# Side-chain recognition between a minibinder and FtsE

FtsE, here from Gammaproteobacteria, is the ATP-binding subunit of the cell division complex FtsEX. Its binding site combines helices, strands and loops, with nonpolar patches set among several arginines.

Target sequence: MKIIEFNGVDHVFPDGTKPLQNISLSIEEGTLHFIVGPSGSGKTTLLNLLLGLYQPAVGEIWVNKCNICVLSERQLTLYRQHLGAIFQQNNLIPHRTVFENVAMPLWLRGTERKEVHQSVVSVLSEVGLRGFEDVLPLHLSSGDQQRVAIARALITRPRIIVADEPTGNLDRQLAGSVTEILKLQTTLRVTVIMVSHDEELTRYADTTSRLAPAPNALGTSTLT

Starting minibinder, 82 residues: MEEIKERLREIYDIFLDFLFDLFKETGDEKVYMLLEKFYFGGNMEASEVAELLKKALKFSDDPEELEELFEEYKELAEELNR

The predicted pose of the binder on its target:
């Protein structure tokens, strides 16, 4: 039912910035959940907490009935194997081909070579890039680079997809098409959390949470 | 400003590629765990990234070039925050 829960979560960065205070939020399995708010409202921080890259100052985060705040670094590495991540800055490795970029999550876990090849071909077809395996990312449009990053996130068939402004560099038509790809994952009972400042994209969401604007560096964000 | 952000991303990607090649050569679990954090950490704050870069330096047999990049990263991150 509820696959993700934030329970009274505060976060403070080492520089004194306090992006989140008393955040409580739950997300149902198999839904597309949007987290919206202006730049600086703590949306990225909330996702990095969910990824286990940050530890909250106060509160707990539960994913699939597991408190991720008490996991060791090794356990967090195993936890993230169930996640797909998509960022506004796609972080593709520029001197490696589309194939190599998309294959990386499977290669890291030791997946057999023939299975890796079959999976890359399949997921590239899903994002409309069949036949692009040998292209370098720098030769692609920004929209196609983002489709490569989506394919990379999908290739492990994660139960949870975390997308941080995945359409922020795209025009309206491309932003819609990328969001539709993510919405389709929910038909496979995949849970998708999408962070965006674009209110119009919330028309694709099953549910939406809104973070209020943070005051200057010492301010906090709360859900409305 | 955009030139600074672009250079920070370049340095991050160089370290990611270094760890990827190192894991491919060694299969070391500690390298894998750090590489995996780099893979998911694309939107981390610069101070948190600097800590990852520092950890990555410990795995280099010839760290001089990577140390220069790490120091450059720190200087640029401070400049960006001004």
């Amino acid at each position: 039912m509820k696959i993700i829960e934030f329970n009274g979560v505060d976060h403070v960065f080492p520089d004194g910035t306090k992006p989140l205070q008393n955040i409580s939020l739950s997300i149902e399995e198999g839904t597309l959940h949007f987290i919206v708010g202006p730049s600086g409202s703590g949306k990225t921080t909330l996702l990095n907490l969910l990824l286990g890259l940050y530890q909250p100052a106060v509160g707990e985060i539960w994913v699939n009935k597991c408190n991720i705040c008490v996991l060791s670094e090794r356990q967090l590495t195993l936890y993230r194997q169930h996640l797909g991540a998509i960022f506004q800055q796609n972080n593709l490795i520029p001197h490696r081909t589309v194939f190599e970029n998309v294959a990386m999550p499977l290669w890291l876990r030791g997946t057999e070579r023939k299975e890796v090849h079959q999976s890359v071909v399949s997921v590239l077809s899903e994002v409309g890039l069949r036949g692009f395996e040998d292209v370098l990312p720098l030769h692609l449009s920004s929209g196609d680079q983002q489709r490569v990053a989506i394919a990379r996130a999908l290739i492990t068939r994660p139960r949870i997809i975390v997308a941080d402004e995945p359409t922020g560099n795209l025009d309206r038509q491309l932003a819609g098409s990328v969001t539709e790809i993510l919405k389709l994952q929910t038909t496979l009972r995949v849970t998708v959390i999408m962070v965006s400042h674009d209110e119009e994209l919330t028309r694709y969401a099953d549910t939406t949470s809104r973070l209020a604007p943070a005051p200057n560096a010492l301010g906090t964000s709360t859900l409305t | 400003m955009e030139e600074i952000k672009e250079r920070l991303r370049e340095i991050y990607d160089i370290f990611l590629d270094f760890l990827f090649d190192l894991f491919k050569e060694t299969g070391d679990e500690k390298v894998y765990m750090l590489l995996e954090k780099f893979y998911f950490g694309g939107n981390m704050e610069a101070s948190e990234v600097a800590e990852l870069l520092k950890k990555a330096l410990k795995f280099s047999d010839d760290p001089e070039e990577l140390e220069e990049l790490f120091e450059e990263y720190k200087e640029l991150a401070e400049e960006l925050n001004r």

All structures and effects described here are computed, and none is confirmed by experiment. Each variant makes one or more swaps in the working design, the best binder so far.

## 1. Tyr32Leu and Met44Leu

Tyr32, in the binder's second helix, touches target Thr77 and Leu108 and hydrogen-bonds to Gln81. Met44, in the following loop, lies against target Leu53 and Tyr54.

The pair is predicted to be neutral and is not kept. Leu32 retains only target Leu108, while Leu44 keeps both partners, suggesting that the tyrosine's hydrogen bond is dispensable.

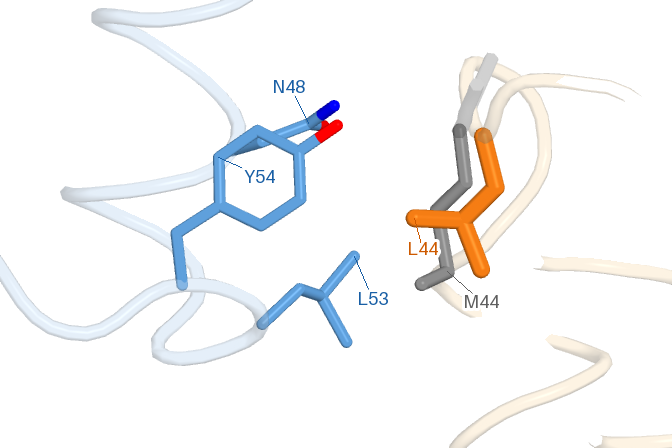
Met44Leu, with the old side chain in gray, the new in orange, and target Asn48, Leu53 and Tyr54 in blue. These views use one predicted model apiece and draw its polar contacts as dashes; the text counts only contacts that most of the models share.

## 2. Gly42Ala

Gly42, in the binder's loop, only grazes target Phe87 and Asn91. The ranking is essentially unchanged, so glycine stays. The added methyl group rests against both residues, apparently to little advantage.

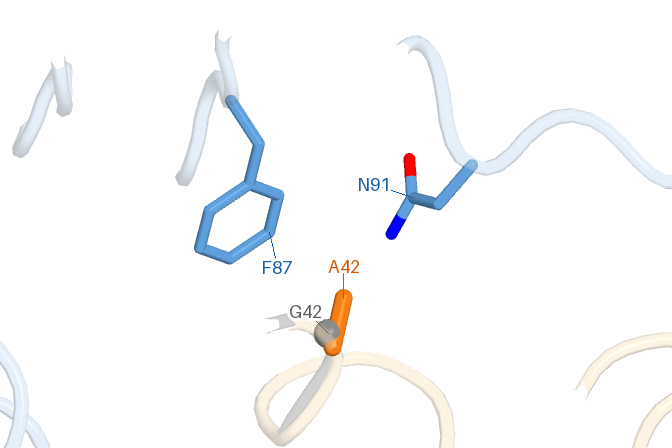
Gly42Ala beside target Phe87 and Asn91.

## 3. Glu36Arg and Met44Ile

Glu36, in the second helix, touches target Thr77 and forms a salt bridge with Arg80, while binder Met44 meets target Leu53 and Tyr54.

The variant ranks far lower and is dropped. It cannot be placed reliably on FtsE. Repulsion from target Arg80 is a plausible cause, although the isoleucine may contribute.

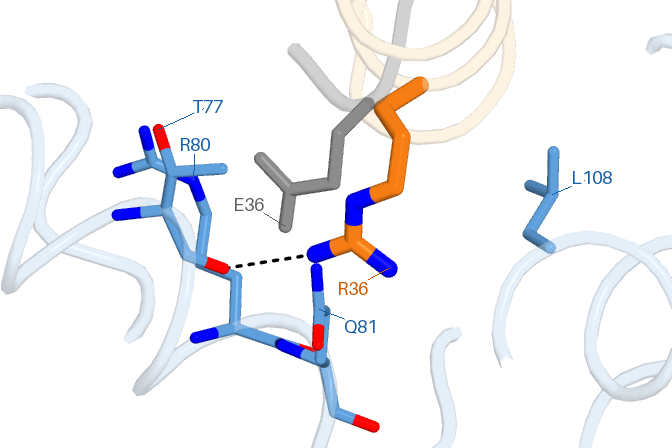
Glu36Arg with target Thr77, Arg80, Gln81 and Leu108.

## 4. Phe40Leu and Glu45Lys

Phe40, in the second helix, sits among target Leu51, Leu53, Arg80, Leu83 and Ala85. In the binder's loop, Glu45 touches target Phe13 and makes a backbone hydrogen bond to Tyr54.

The predicted effect is negative, and neither swap is kept. Leu40 contacts target Leu53, Arg80 and Phe87, and Lys45 loses the hydrogen bond. Either poorer pocket filling or the missing bond could be responsible.

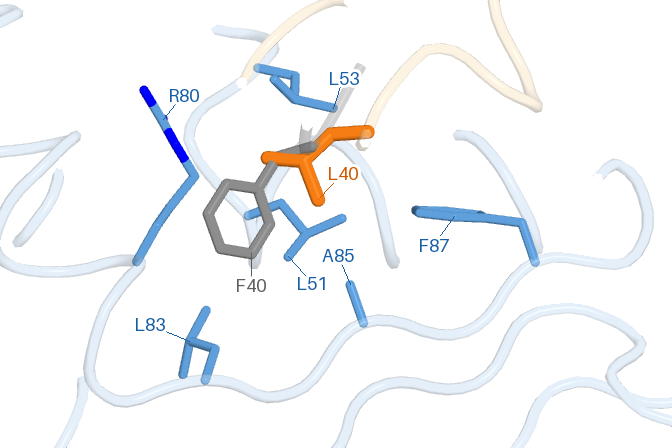
Phe40Leu among target Leu51, Leu53, Arg80, Leu83, Ala85 and Phe87.

## 5. Arg9Asn and Lys24Met

In the binder's first helix, Arg9 touches target Gln89, and Lys24 holds its positive charge near target Arg96.

This variant ranks higher and becomes the working design. Asn9 keeps its partner and hydrogen-bonds to target Asn91, as binder Asp13 now does, while Met24 lies against target Trp107. Relief of repulsion, added packing and the hydrogen bonds may all help, but their shares cannot be separated.

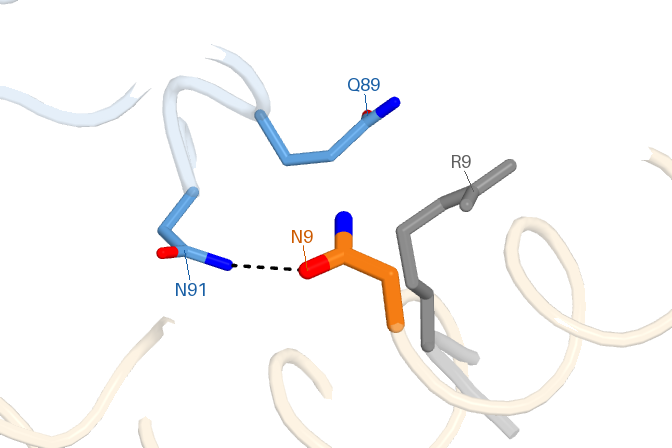
Arg9Asn near target Gln89 and Asn91.

## 6. Asp13Leu, Phe38Leu, Tyr39Phe and Met44Leu

First-helix Asp13 hydrogen-bonds to target Asn91. In the second helix, Phe38 has no lasting partner on FtsE, and Tyr39 touches target Pro105 and Arg152. Met44 rests on target Leu53 and Tyr54.

Together the swaps are predicted to be neutral, and they are set aside. Leu13 and Phe39 keep their neighbors, though the hydrogen bond goes and Leu44 loses steady contact. Neither that bond nor the tyrosine hydroxyl seems essential, unless gains mask losses.

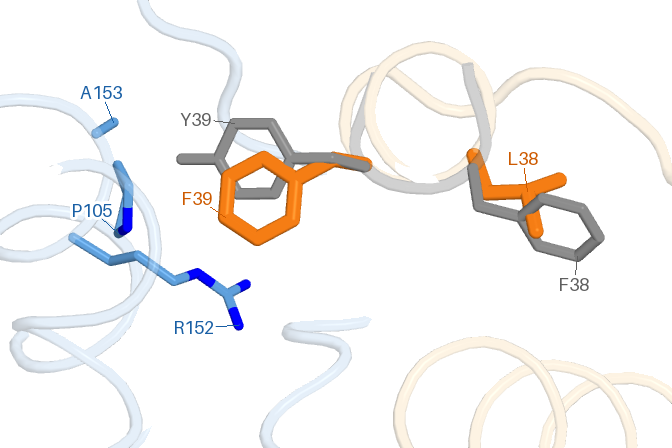
Tyr39Phe and Phe38Leu with target Pro105, Arg152 and Ala153.

## 7. Tyr32His, Leu35Met, Gly42Tyr and Met44Glu

On the second helix, Tyr32 meets target Thr77 and Gln81, and Leu35 meets target Leu108. In the loop, Gly42 skims target Phe87 and Asn91, and Met44 covers target Leu53 and Tyr54.

A much weaker binder is expected, and the working design stands. No dependable binding arrangement emerges. Crowding by Tyr42 or the charge of Glu44 on a nonpolar patch could be to blame.

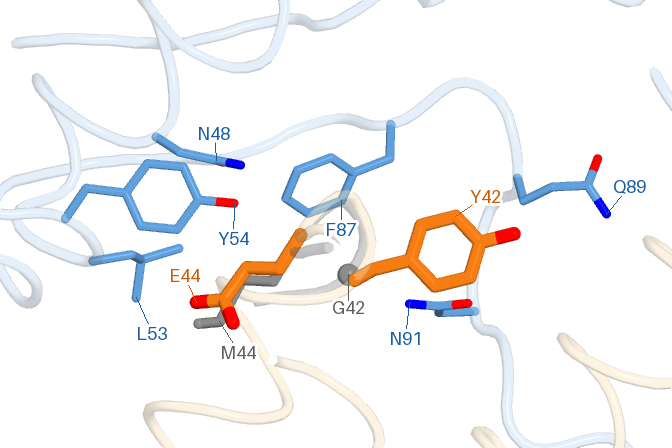
Met44Glu and Gly42Tyr near target Leu53, Tyr54, Phe87 and Asn91.

## 8. Lys37Arg and Glu48Leu

Second-helix Lys37 forms a salt bridge with target Glu73, and third-helix Glu48 touches target Tyr54.

The variant ranks about level and is not adopted. Both interactions survive, which may explain the result, although Arg37 also approaches the like charge of target Arg80.

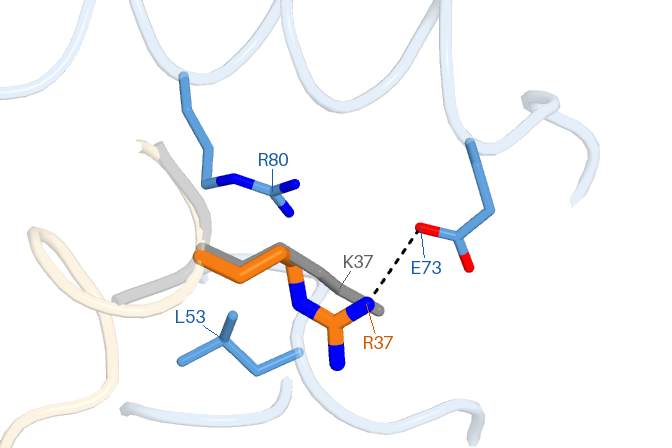
Lys37Arg with target Leu53, Glu73 and Arg80.

## 9. Asp17Phe and Tyr39Gln

Asp17, in the first helix, touches target Ile93, hydrogen-bonds to His95 and pairs with the charge of Arg96. Binder Tyr39 leans on target Pro105 and Arg152.

The swaps are predicted to be strongly deleterious and are discarded. The binder's position becomes uncertain. Phenylalanine cannot reproduce the aspartate's polar bonds, and glutamine lacks the tyrosine's ring, so either loss could matter.

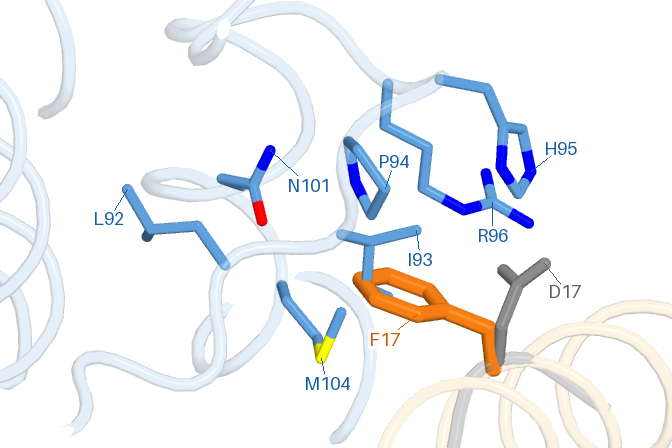
Asp17Phe, overlaid on the working design's pose, near target Ile93, His95 and Arg96.

## 10. Leu35Phe and Glu36Arg

Binder Leu35 contacts target Leu108, and its neighbor Glu36 bridges to target Arg80.

The pair is predicted to destabilize the complex greatly and is rejected. Phe35 reaches target Met104 as well as Leu108, while Arg36 exchanges the salt bridge for a hydrogen bond to the Arg80 backbone. Both variants containing Arg36 fare badly, which points to charge repulsion, though neither isolates it.

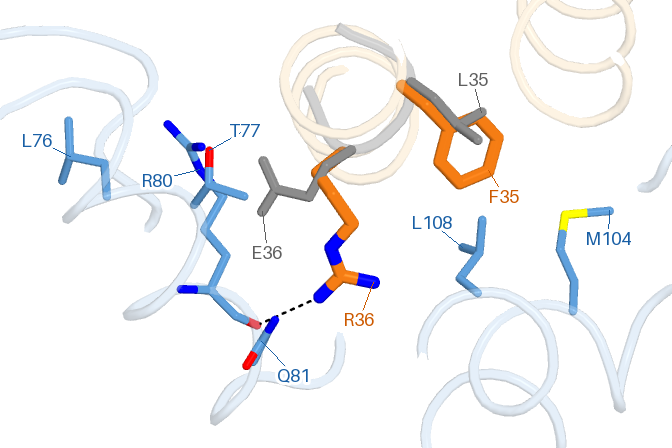
Glu36Arg and Leu35Phe with target Thr77, Arg80, Met104 and Leu108.

## 11. Phe40Glu

In the working design, Phe40 nestles against target Arg80, Leu83 and Ala85. The predicted effect is large and negative, so phenylalanine remains. The variant has no reliable placement, probably because a carboxylate is costly to bury in this largely nonpolar pocket, even beside an arginine.

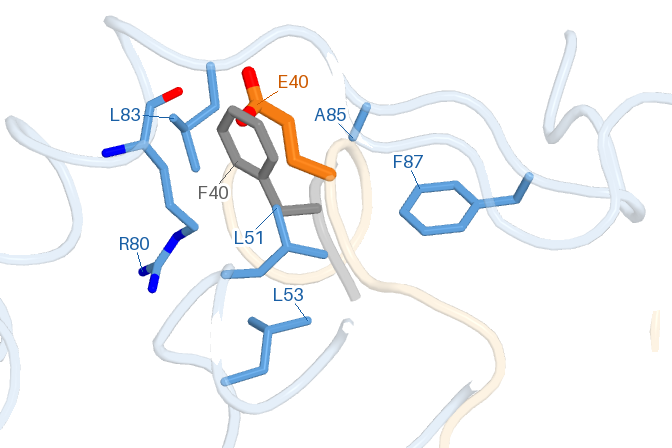
Phe40Glu amid target residues including Arg80, Leu83 and Ala85.

## 12. Glu36Asn

Binder Glu36 lies against target Thr77 and Arg80, pairing with the latter's charge. The swap is predicted to be beneficial and joins the working design.

Asn36 keeps both neighbors and hydrogen-bonds to target Arg80, and binder Met33 now reaches target Thr77. The salt bridge thus appears unnecessary. A shorter, neutral side chain may fit better or shed its water more easily.

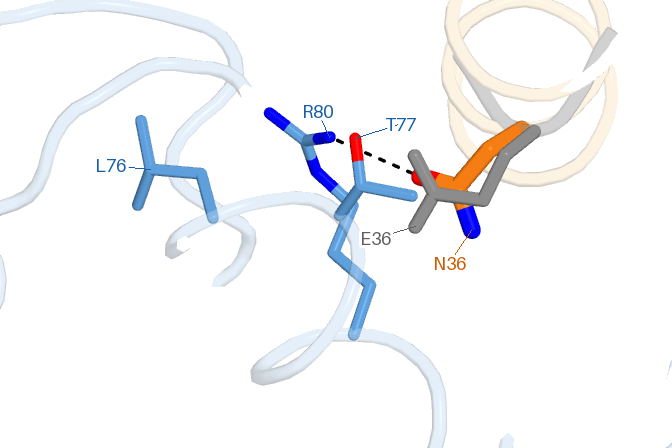
Glu36Asn beside target Leu76, Thr77 and Arg80.

## 13. Phe40Leu

The ring of binder Phe40 still contacts target Arg80, Leu83 and Ala85. With leucine as the only change, the variant ranks lower and is not retained. Leu40 no longer reaches target Leu83, suggesting that this pocket rewards size as well as nonpolar character.

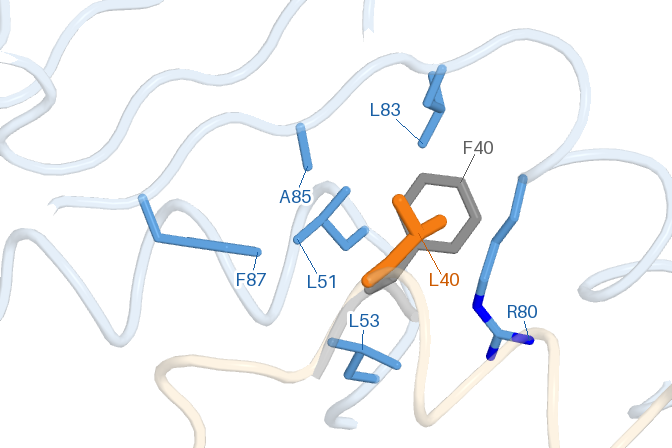
Phe40Leu with target residues including Arg80, Leu83 and Ala85.

## 14. Phe20Leu and Tyr32Leu

First-helix Phe20 lies against target Arg96, Met104, Trp107 and Leu108. Binder Tyr32 touches target Thr77 and Leu108 and hydrogen-bonds to Gln81.

No appreciable change is predicted, and both aromatic residues stay. Leu20 keeps every partner except target Leu108, which Leu32 still covers. Binder Leu16 gains contact with target Ile93, and Asn36 bonds to the backbone of target Thr77, perhaps offsetting the losses.

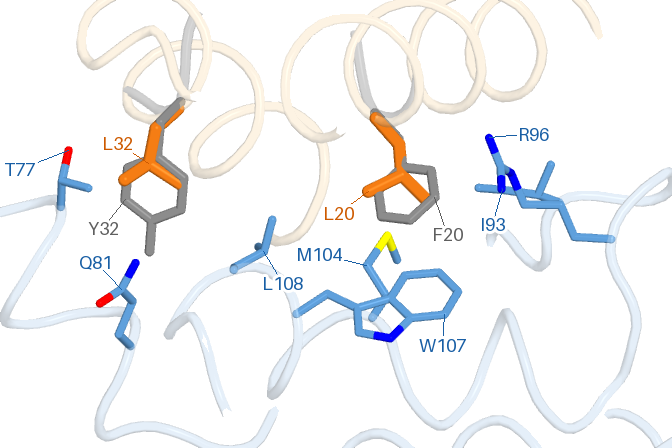
Phe20Leu and Tyr32Leu near target Thr77, Gln81, Arg96, Met104, Trp107 and Leu108.

## 15. Tyr12Phe, Asp13Leu, Met33Ile and Leu35His

In the first helix, Tyr12 touches target Asn91 and Asp13 hydrogen-bonds to it. In the second, Met33 spans target Glu73, Arg74 and Thr77, and Leu35 meets target Leu108.

The combination is predicted to stabilize the complex and is carried forward. Phe12 now only brushes target Asn91, while Leu13 contacts both it and target Ile93. Ile33 retains target Arg74 and Thr77, and His35 retains target Leu108, which binder Met24 also reaches. Binder Glu48 gains a hydrogen bond to target Tyr54. Improved packing may underlie the gain, but no single swap can be credited.

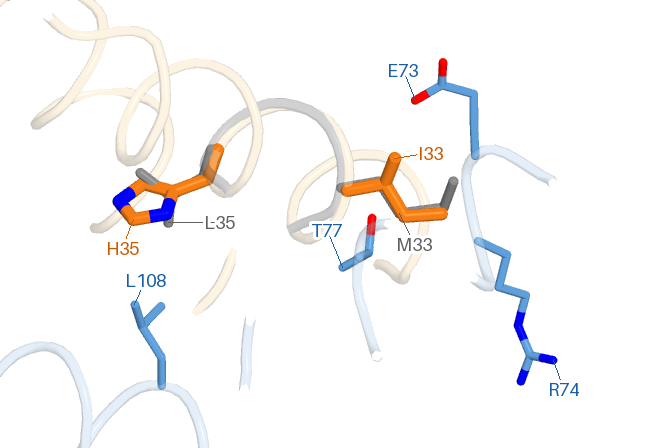
Met33Ile and Leu35His with target Glu73, Arg74, Thr77 and Leu108.

## What FtsE wants from a binder

Variant 15 is the best design overall and ranks far above the start. It carries Arg9Asn, Tyr12Phe, Asp13Leu, Lys24Met, Met33Ile, Leu35His and Glu36Asn.

Final sequence: MEEIKERLNEIFLIFLDFLFDLFMETGDEKVYILHNKFYFGGNMEASEVAELLKKALKFSDDPEELEELFEEYKELAEELNR

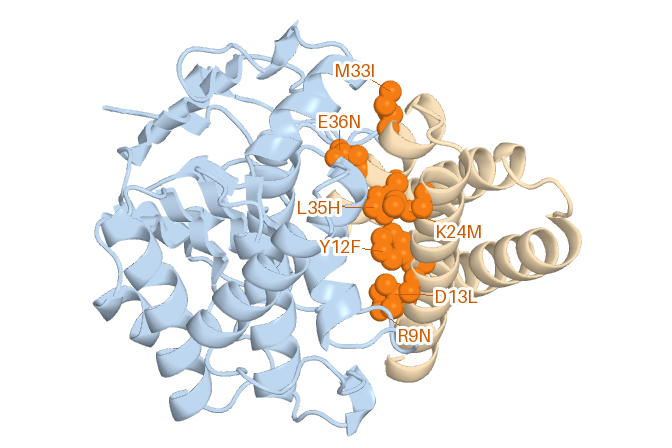
The final complex, with FtsE in pale blue, the binder in pale orange and side chains that differ from the start as orange spheres.

The predictions are clearest on the binder's second helix. They favor a large nonpolar ring at position 40, against target Arg80, Leu83 and Ala85, and a short, neutral hydrogen-bonding side chain at 36, facing target Arg80.

Evidence elsewhere comes mainly from combined swaps. The favored design sets Asp17 and Asp21 against target Arg96, and nonpolar residues at 13, 20, 23 and 24 across target Ile93, Met104, Trp107 and Leu108. It also keeps a ring at 39 beside target Arg152, and pairs Glu29 and Lys37 with target Arg74 and Glu73, respectively. Leucine appears tolerated at binder positions 20, 32 and 44.

The predictions disfavor leucine and especially glutamate at 40, and probably a positive charge at 36. More tentatively, they argue against replacing Asp17 and the ring at 39 together, or combining a bulky residue at 42 with an acidic one at 44.